Student: The target is a rhodanese domain-containing protein from Chytriomycetaceae: MWSSQSAPTLEPEELADWMRDPSKKPNVDYLVVDVRDEDFIGGHISKALNVPSKDFHKDPSSFAAQLAAPKKVVFHCALSQVRGPKAANAYLRDVVAATGSNQQVYVLQGGFTSWQLRYGKDASLTENYDEELWKHNY

The starting minibinder is: NKELKKLKKLLKRQKKYLELFIKEYNYAMKQYKKLMKEIKKNGLPQNSDSPVYRDAMFYKRWAKEFKKFIEKQKKYIKRLKKKIKEEEKKLQ

Predicted starting complex, target first:
Amino acid sequence: MWSSQSAPTLEPEELADWMRDPSKKPNVDYLVVDVRDEDFIGGHISKALNVPSKDFHKDPSSFAAQLAAPKKVVFHCALSQVRGPKAANAYLRDVVAATGSNQQVYVLQGGFTSWQLRYGKDASLTENYDEELWKHNY
Amino acid sequence: NKELKKLKKLLKRQKKYLELFIKEYNYAMKQYKKLMKEIKKNGLPQNSDSPVYRDAMFYKRWAKEFKKFIEKQKKYIKRLKKKIKEEEKKLQ
């Protein structure tokens, strides 16, 4: 029996390149979906949508309309090792495959923890950054 | 004293973050324990062939991730408390 496909990883540098490209628009060409729960603190990727993983996993299909517009959907959590991949793979299975969507689904490698190392202080790429949280916890 | 006020404000913020991390850990451990109890009660396989076991391991990894965040945050808070005591001593 074939198992479900896994969403590929996306390097932080690649996402930053999309965000810096004036021809690419948020929620048209790409959307970042941050699935952090109570740990949605210390900053987030600019224009990311927070969809707490606890809510998403109850019914991934219920978010299909909200997430349908962009060509590319990028999921992540704090480290992209647990919640992010599970959310991305559920979206692939329950929405993209189920509806025949052409959307491409990715997991941001390293999650927000890796992102903030390079882009936390860049206000065009990161919002509400709290450097003090990250410099002692990562 | 400006430095003391800054440190106390920072400590309060870091304690709030610790509370959030503990909340996440407790949630994941509760889900993990619930699923492991179901496995034992129903004699389900304790390996990756079982969907219930895979979900239990998902929550176990979630809890482990936040246990590490909690440990780091507690160490940081301890350092801040020590630094605050040192600054208070300078004002005496």
């Amino acid at each position: 029996m074939w198992s479900s496909q896994s969403a590929p990883t996306l390097e932080p540098e690649e996402l930053a390149d999309w965000m810096r490209d004036p021809s690419k628009k948020p929620n048209v060409d790409y959307l970042v979906v941050d699935v952090r729960d109570e740990d949605f603190i210390g900053g987030h990727i600019s224009k990311a949508l927070n969809v707490p993983s606890k809510d998403f996993h109850k019914d991934p299909s219920s978010f299909a309309a909200q997430l349908a517009a962009p060509k590319k959907v990028v999921f992540h959590c704090a480290l992209s090792q647990v919640r992010g991949p599970k959310a991305a793979n559920a979206y692939l299975r329950d929405v993209v495959a189920a509806t025949g969507s052409n959307q491409q689904v990715y997991v941001l490698q390293g999650g927000f923890t890796s992102w903030q190392l390079r882009y936390g202080k860049d206000a065009s790429l990161t919002e509400n950054y709290d450097e003090e949280l990250w410099k002692h916890n990562y | 004293n400006k430095e003391l006020k800054k440190l106390k404000k920072l400590l309060k913020r870091q304690k709030k973050y610790l509370e959030l991390f503990i909340k996440e850990y407790n949630y994941a451990m509760k889900q993990y324990k619930k699923l492991m109890k179901e496995i034992k009660k129903n004699g389900l396989p304790q390996n990756s062939d079982s969907p219930v076991y895979r979900d239990a391991m998902f929550y176990k990894r979630w809890a482990k991730e936040f246990k590490k965040f909690i440990e780091k945050q507690k160490k940081y808070i301890k350092r801040l408390k020590k630094k605050i005591k040192e600054e208070e001593k300078k004002l005496q």

Tutor: All structures and changes in binding here are computed predictions, with no measurement to confirm them.

Student: Round one makes the binder substitutions R61→K and E65→R. What happens?

Tutor: The modelled interface deteriorates sharply. In the binder's second helix, R61 rests against target V82 and E65 against target L79. With both replaced, no reliable binding arrangement emerges, and neither can be singled out.

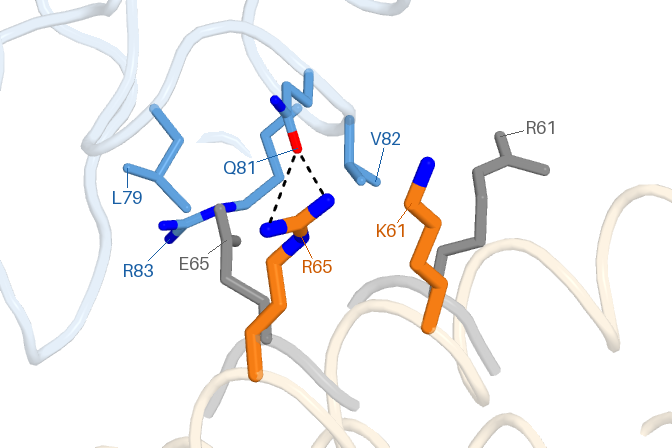
R61→K and E65→R near target L79, V82 and R83, with old side chains gray, new ones orange and target residues blue. Dashes in these pictures mark polar contacts in a single prediction; the description keeps to bonds found in a majority of the models.

Student: What about F58→D with F66→W?

Tutor: This is a far poorer predicted binder, with no dependable placement. On the second helix, F58 lies against target V82, R83 and K86, and F66 against target D39 and R83. Aspartate gives up a broad packing surface, while tryptophan may be too bulky.

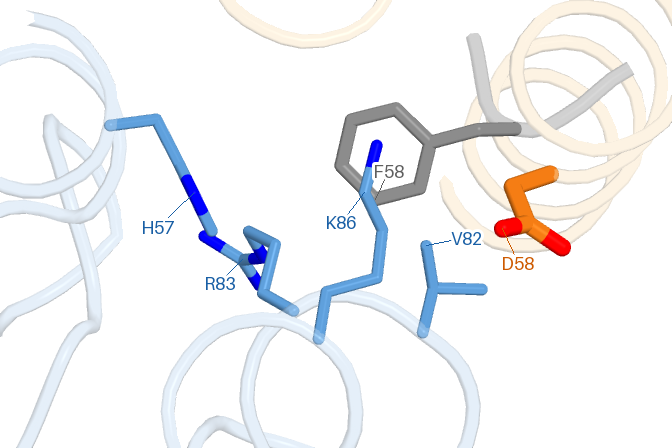
F58→D beside target V82, R83 and K86.

Student: And L20→Y, in the first helix?

Tutor: That alone is predicted to weaken binding greatly. Leucine sits against target E38, whereas the tyrosine variant cannot be placed with confidence. Perhaps the larger ring lacks room.

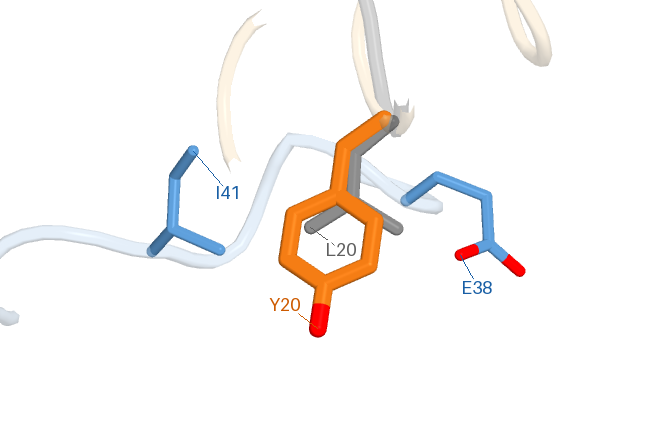
L20→Y beside target E38 and I41.

Student: How does F58→Y fare?

Tutor: The modelled interface improves, so this becomes the working design. Tyrosine keeps the contacts with target V82, R83 and K86. Its hydroxyl may suit these partly polar surroundings, though no new contact explains the gain.

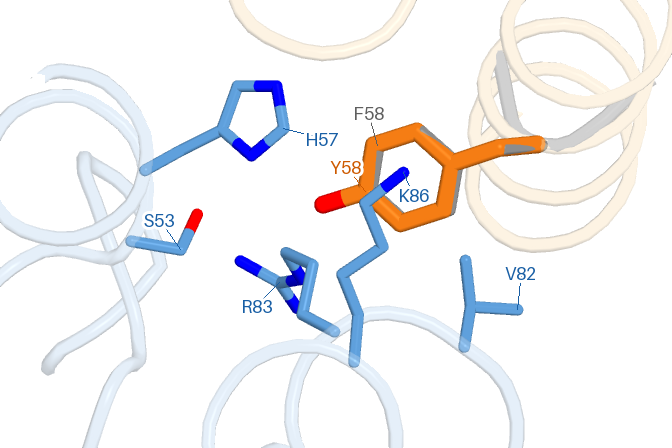
F58→Y among target H57, V82, R83 and K86.

Student: What do F69→Y and Y76→F do together?

Tutor: They make a much poorer predicted binder than the working design, with no clear docking position. Along the second helix, F69 nestles against target A78, L79 and Y138, while Y76 hydrogen-bonds to target E132 and touches H136. The pair adds a hydroxyl at a largely nonpolar patch and removes one that has a partner.

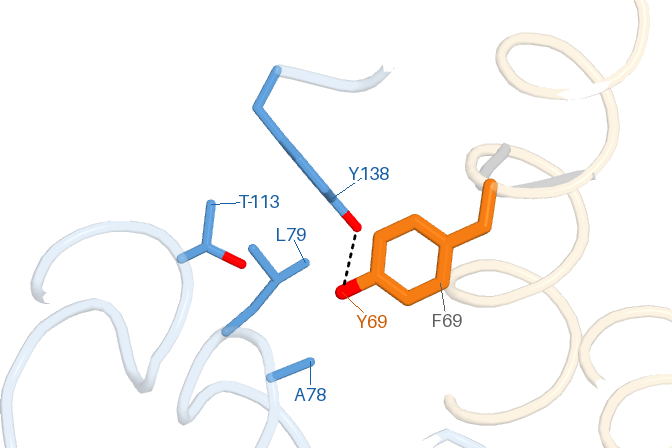
F69→Y near target A78, L79 and Y138.

Student: And Y17→D with R61→Y?

Tutor: The modelled interface deteriorates, and the binder sits differently. Y17, on the first helix, covers target I41 and L133 and hydrogen-bonds to D130; aspartate bonds to target Q109 instead. Position 61 leaves target V82 to lie against and hydrogen-bond with H136. The new bonds apparently fail to compensate for the original fit.

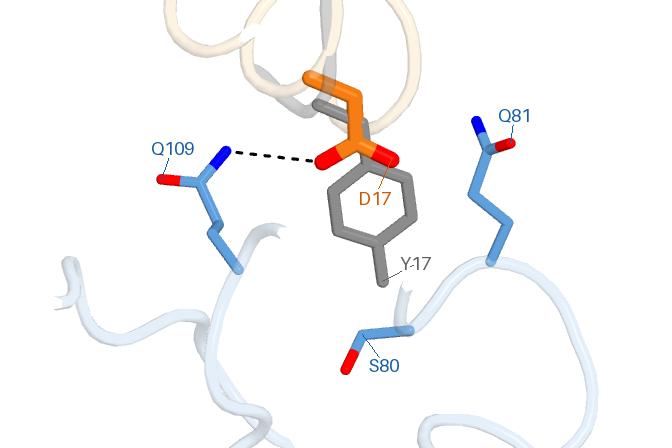
Y17→D near target Q81 and Q109, with the old binder overlaid on the new pose.

Student: What comes of F21→N?

Tutor: It is predicted to weaken binding substantially. This first-helix ring lies on target D39 and I41, whereas asparagine hydrogen-bonds to target Y138. Binder Q14 and Q73 gain contacts with target N137, but binder L20 loses target E38. A small polar group seems a poor replacement for the ring's packing.

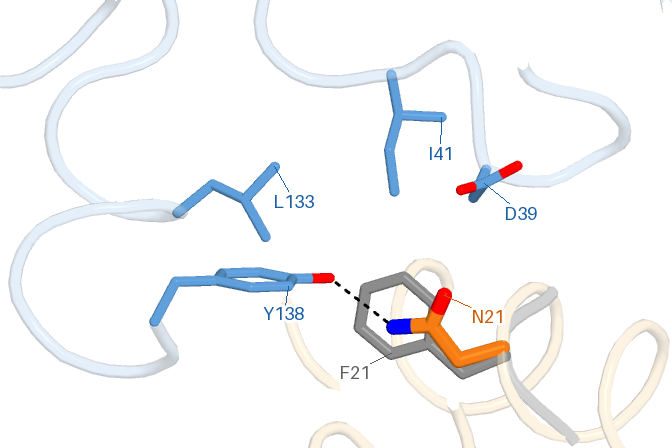
F21→N among target D39, I41 and Y138.

Student: How about L10→Q and Y27→R?

Tutor: The result is a far poorer predicted binder, lacking a convincing pose. These first-helix residues lean on target E132 and K54, respectively. Glutamine is more polar than leucine, and arginine could repel that lysine, but their effects cannot be separated.

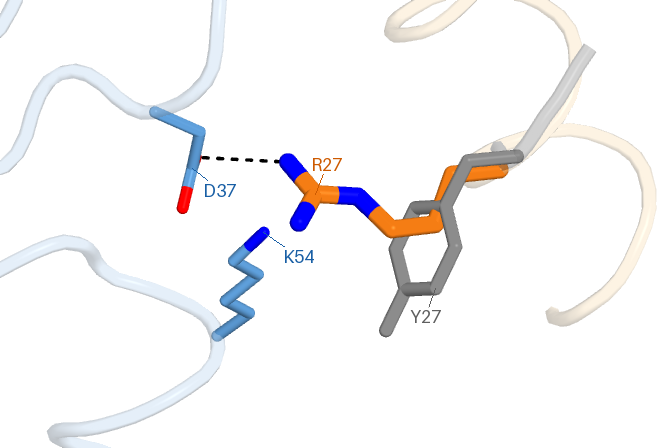
Y27→R near target D37 and K54.

Student: What does Y76→F do alone?

Tutor: It is predicted to weaken binding. The ring still meets target H136, but the hydrogen bond to target E132 disappears, suggesting the hydroxyl matters. The loss is milder than in round five, so F69→Y probably contributes there.

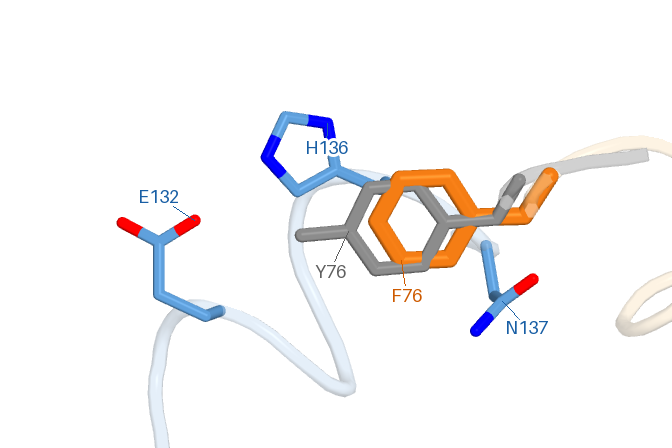
Y76→F beside target E132 and H136.

Student: And Y58→F with Q73→H?

Tutor: The modelled interface deteriorates. Position 58 keeps its neighbours. On the second helix, histidine retains glutamine's hydrogen bonding to target N137 and adds packing and a backbone bond. Undoing round four's gain plausibly costs something, while histidine's own effect is unclear.

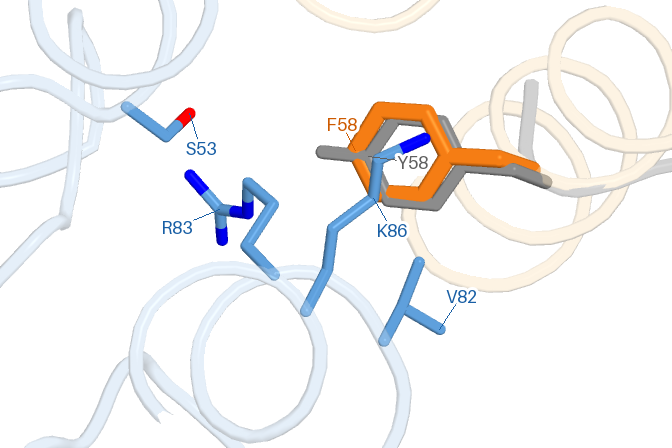
Y58→F beside target V82, R83 and K86.

Student: What happens with E65→R and F66→K?

Tutor: The modelled interface deteriorates badly, and the binder shifts. Position 65 leaves target L79 and finds no stable partner; position 66 leaves target D39 and R83 and only grazes N137. The first helix also exchanges contacts, with Y17 moving from target I41 to E132. Added positive charge near target R83 may be unfavorable.

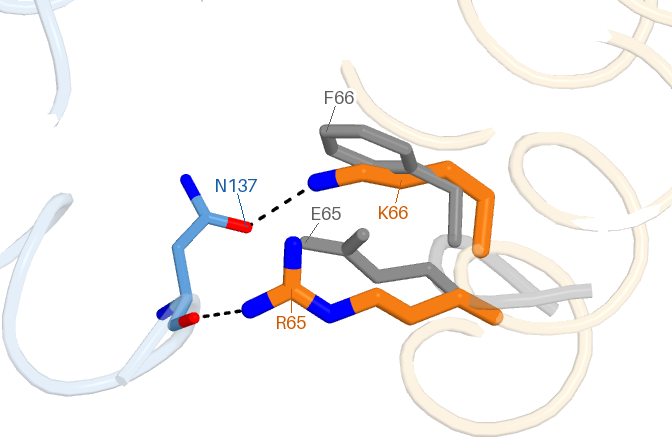
E65→R and F66→K with target N137, the old binder overlaid on the new pose.

Student: What about Y76→S?

Tutor: This is a poorer predicted binder. Serine loses the bond to target E132 and merely brushes H136 and N137. Taken with the phenylalanine result, this suggests the hydroxyl needs tyrosine's reach.

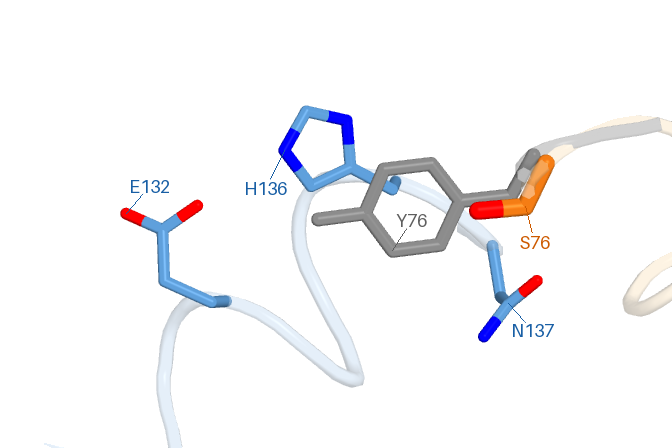
Y76→S near target E132, H136 and N137.

Student: And E24→W with R79→N?

Tutor: Together they are predicted to weaken binding severely, leaving no trustworthy pose. E24, on the first helix, sits close to the target's acidic D37, E38 and D39, hydrogen-bonds to the E38 backbone and forms a salt bridge with target K54. R79, on the second helix, only skims target H136. Tryptophan may crowd the acidic loop, though it is not tested alone.

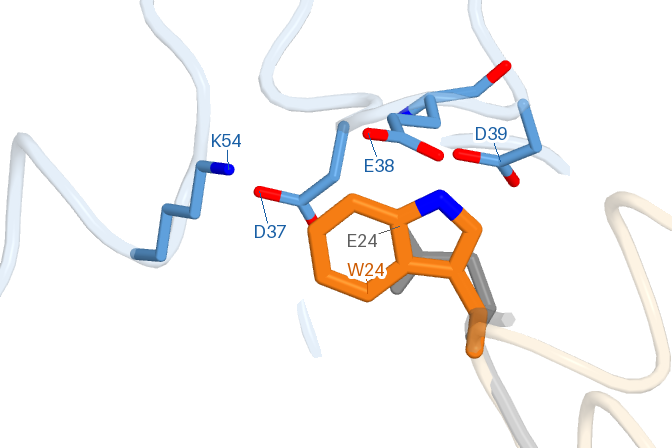
E24→W beside target D37, E38, D39 and K54.

Student: How do E24→D and R61→G fare?

Tutor: They give a better predicted binder, and both enter the working design. The shorter aspartate loses the salt bridge to target K54 but hydrogen-bonds to the backbones of both E38 and D39, with like charges still nearby. Glycine scarcely reaches target V82. Binder D55, Y58 and Y59 now engage target H57, while D55 loses its salt bridge to target K86. Smaller side chains may let the helices settle better, but the credit belongs to the pair.

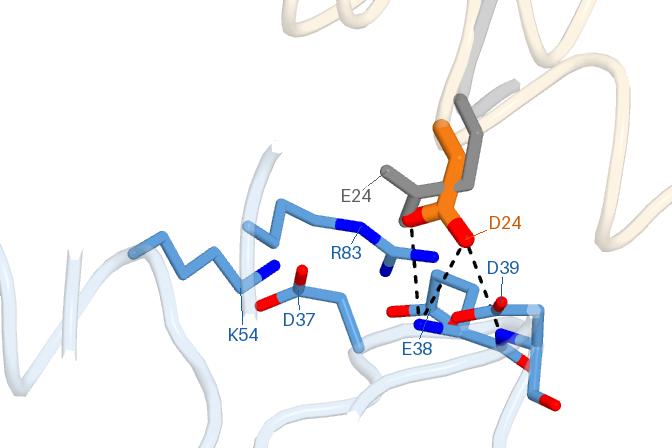
E24→D beside target D37, E38, D39 and K54.

Student: What does K72→R do?

Tutor: Predicted binding is essentially unchanged, so the working design keeps lysine. This second-helix residue lightly touches target N137 and Y138, while arginine rests more fully on N137. Either long, positive side chain seems acceptable.

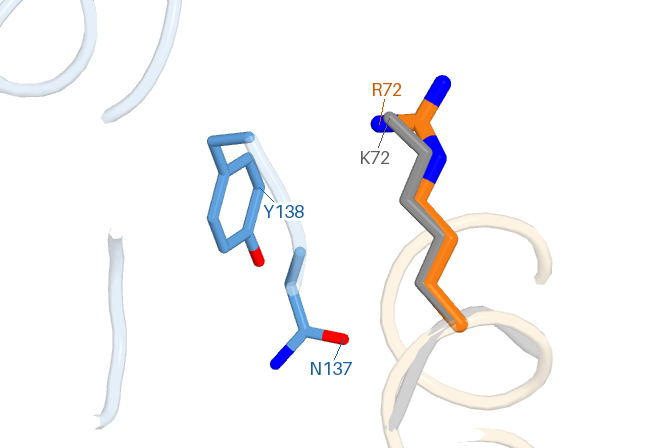
K72→R near target N137 and Y138.

Student: And W62→F with K68→M?

Tutor: The pair is predicted to strengthen binding, and both second-helix substitutions are kept. Phenylalanine retains tryptophan's contact with target R83 but gives up D37, which binder D24 now touches. Methionine grazes target L79, where lysine has no lasting contact, and binder Y76 gains a bond to the backbone of target E132. The smaller ring may make room for D24, though neither substitution is isolated.

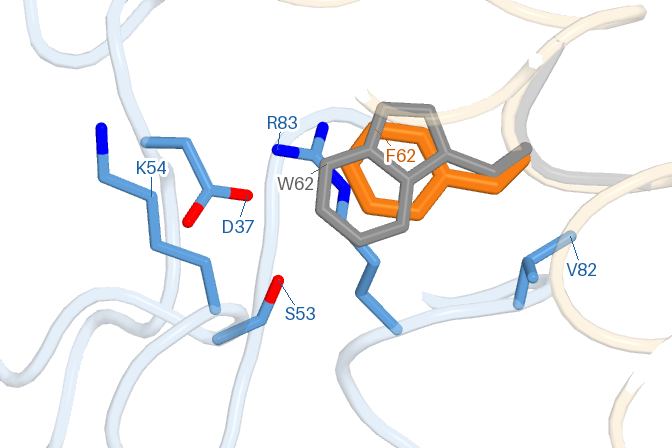
W62→F near target D37, K54 and R83.

Student: Which design is best overall?

Tutor: The one carrying E24→D, F58→Y, R61→G, W62→F and K68→M. It is a far better predicted binder than the start, with a confidently modelled interface: NKELKKLKKLLKRQKKYLELFIKDYNYAMKQYKKLMKEIKKNGLPQNSDSPVYRDAMYYKGFAKEFKMFIEKQKKYIKRLKKKIKEEEKKLQ

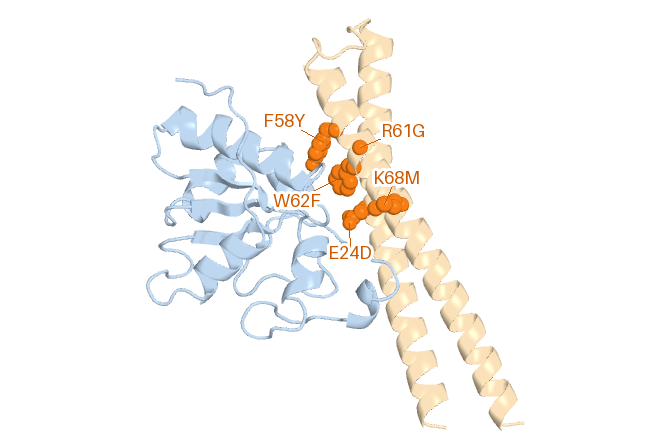
The final complex, with the target pale blue, the binder pale orange and side chains that differ from the start as orange spheres.

Student: What does this target want from a binder?

Tutor: The predictions favor two helices that lay hydrophobic side chains across the target and add well-placed hydrogen bonds. On the first, they favor binder L20 and F21 over the target's E38 to I41 stretch, and Y17 reaching target D130 and L133. On the second, they favor tyrosine at 58 against target H57, V82, R83 and K86, phenylalanines at 62 and 66 by target R83 and at 69 by target L79, and tyrosine at 76 bonding to target E132. Aspartate at 24, bonding to the acidic loop's backbone, is favored together with glycine at 61, as is methionine at 68 together with F62.

They disfavor tyrosine at 20, asparagine at 21, and losing the hydroxyl or reach at 76. Added positive charge at 27, 65 or 66 also looks risky, though that evidence, like the support for Y17, F66 and F69, comes from paired substitutions.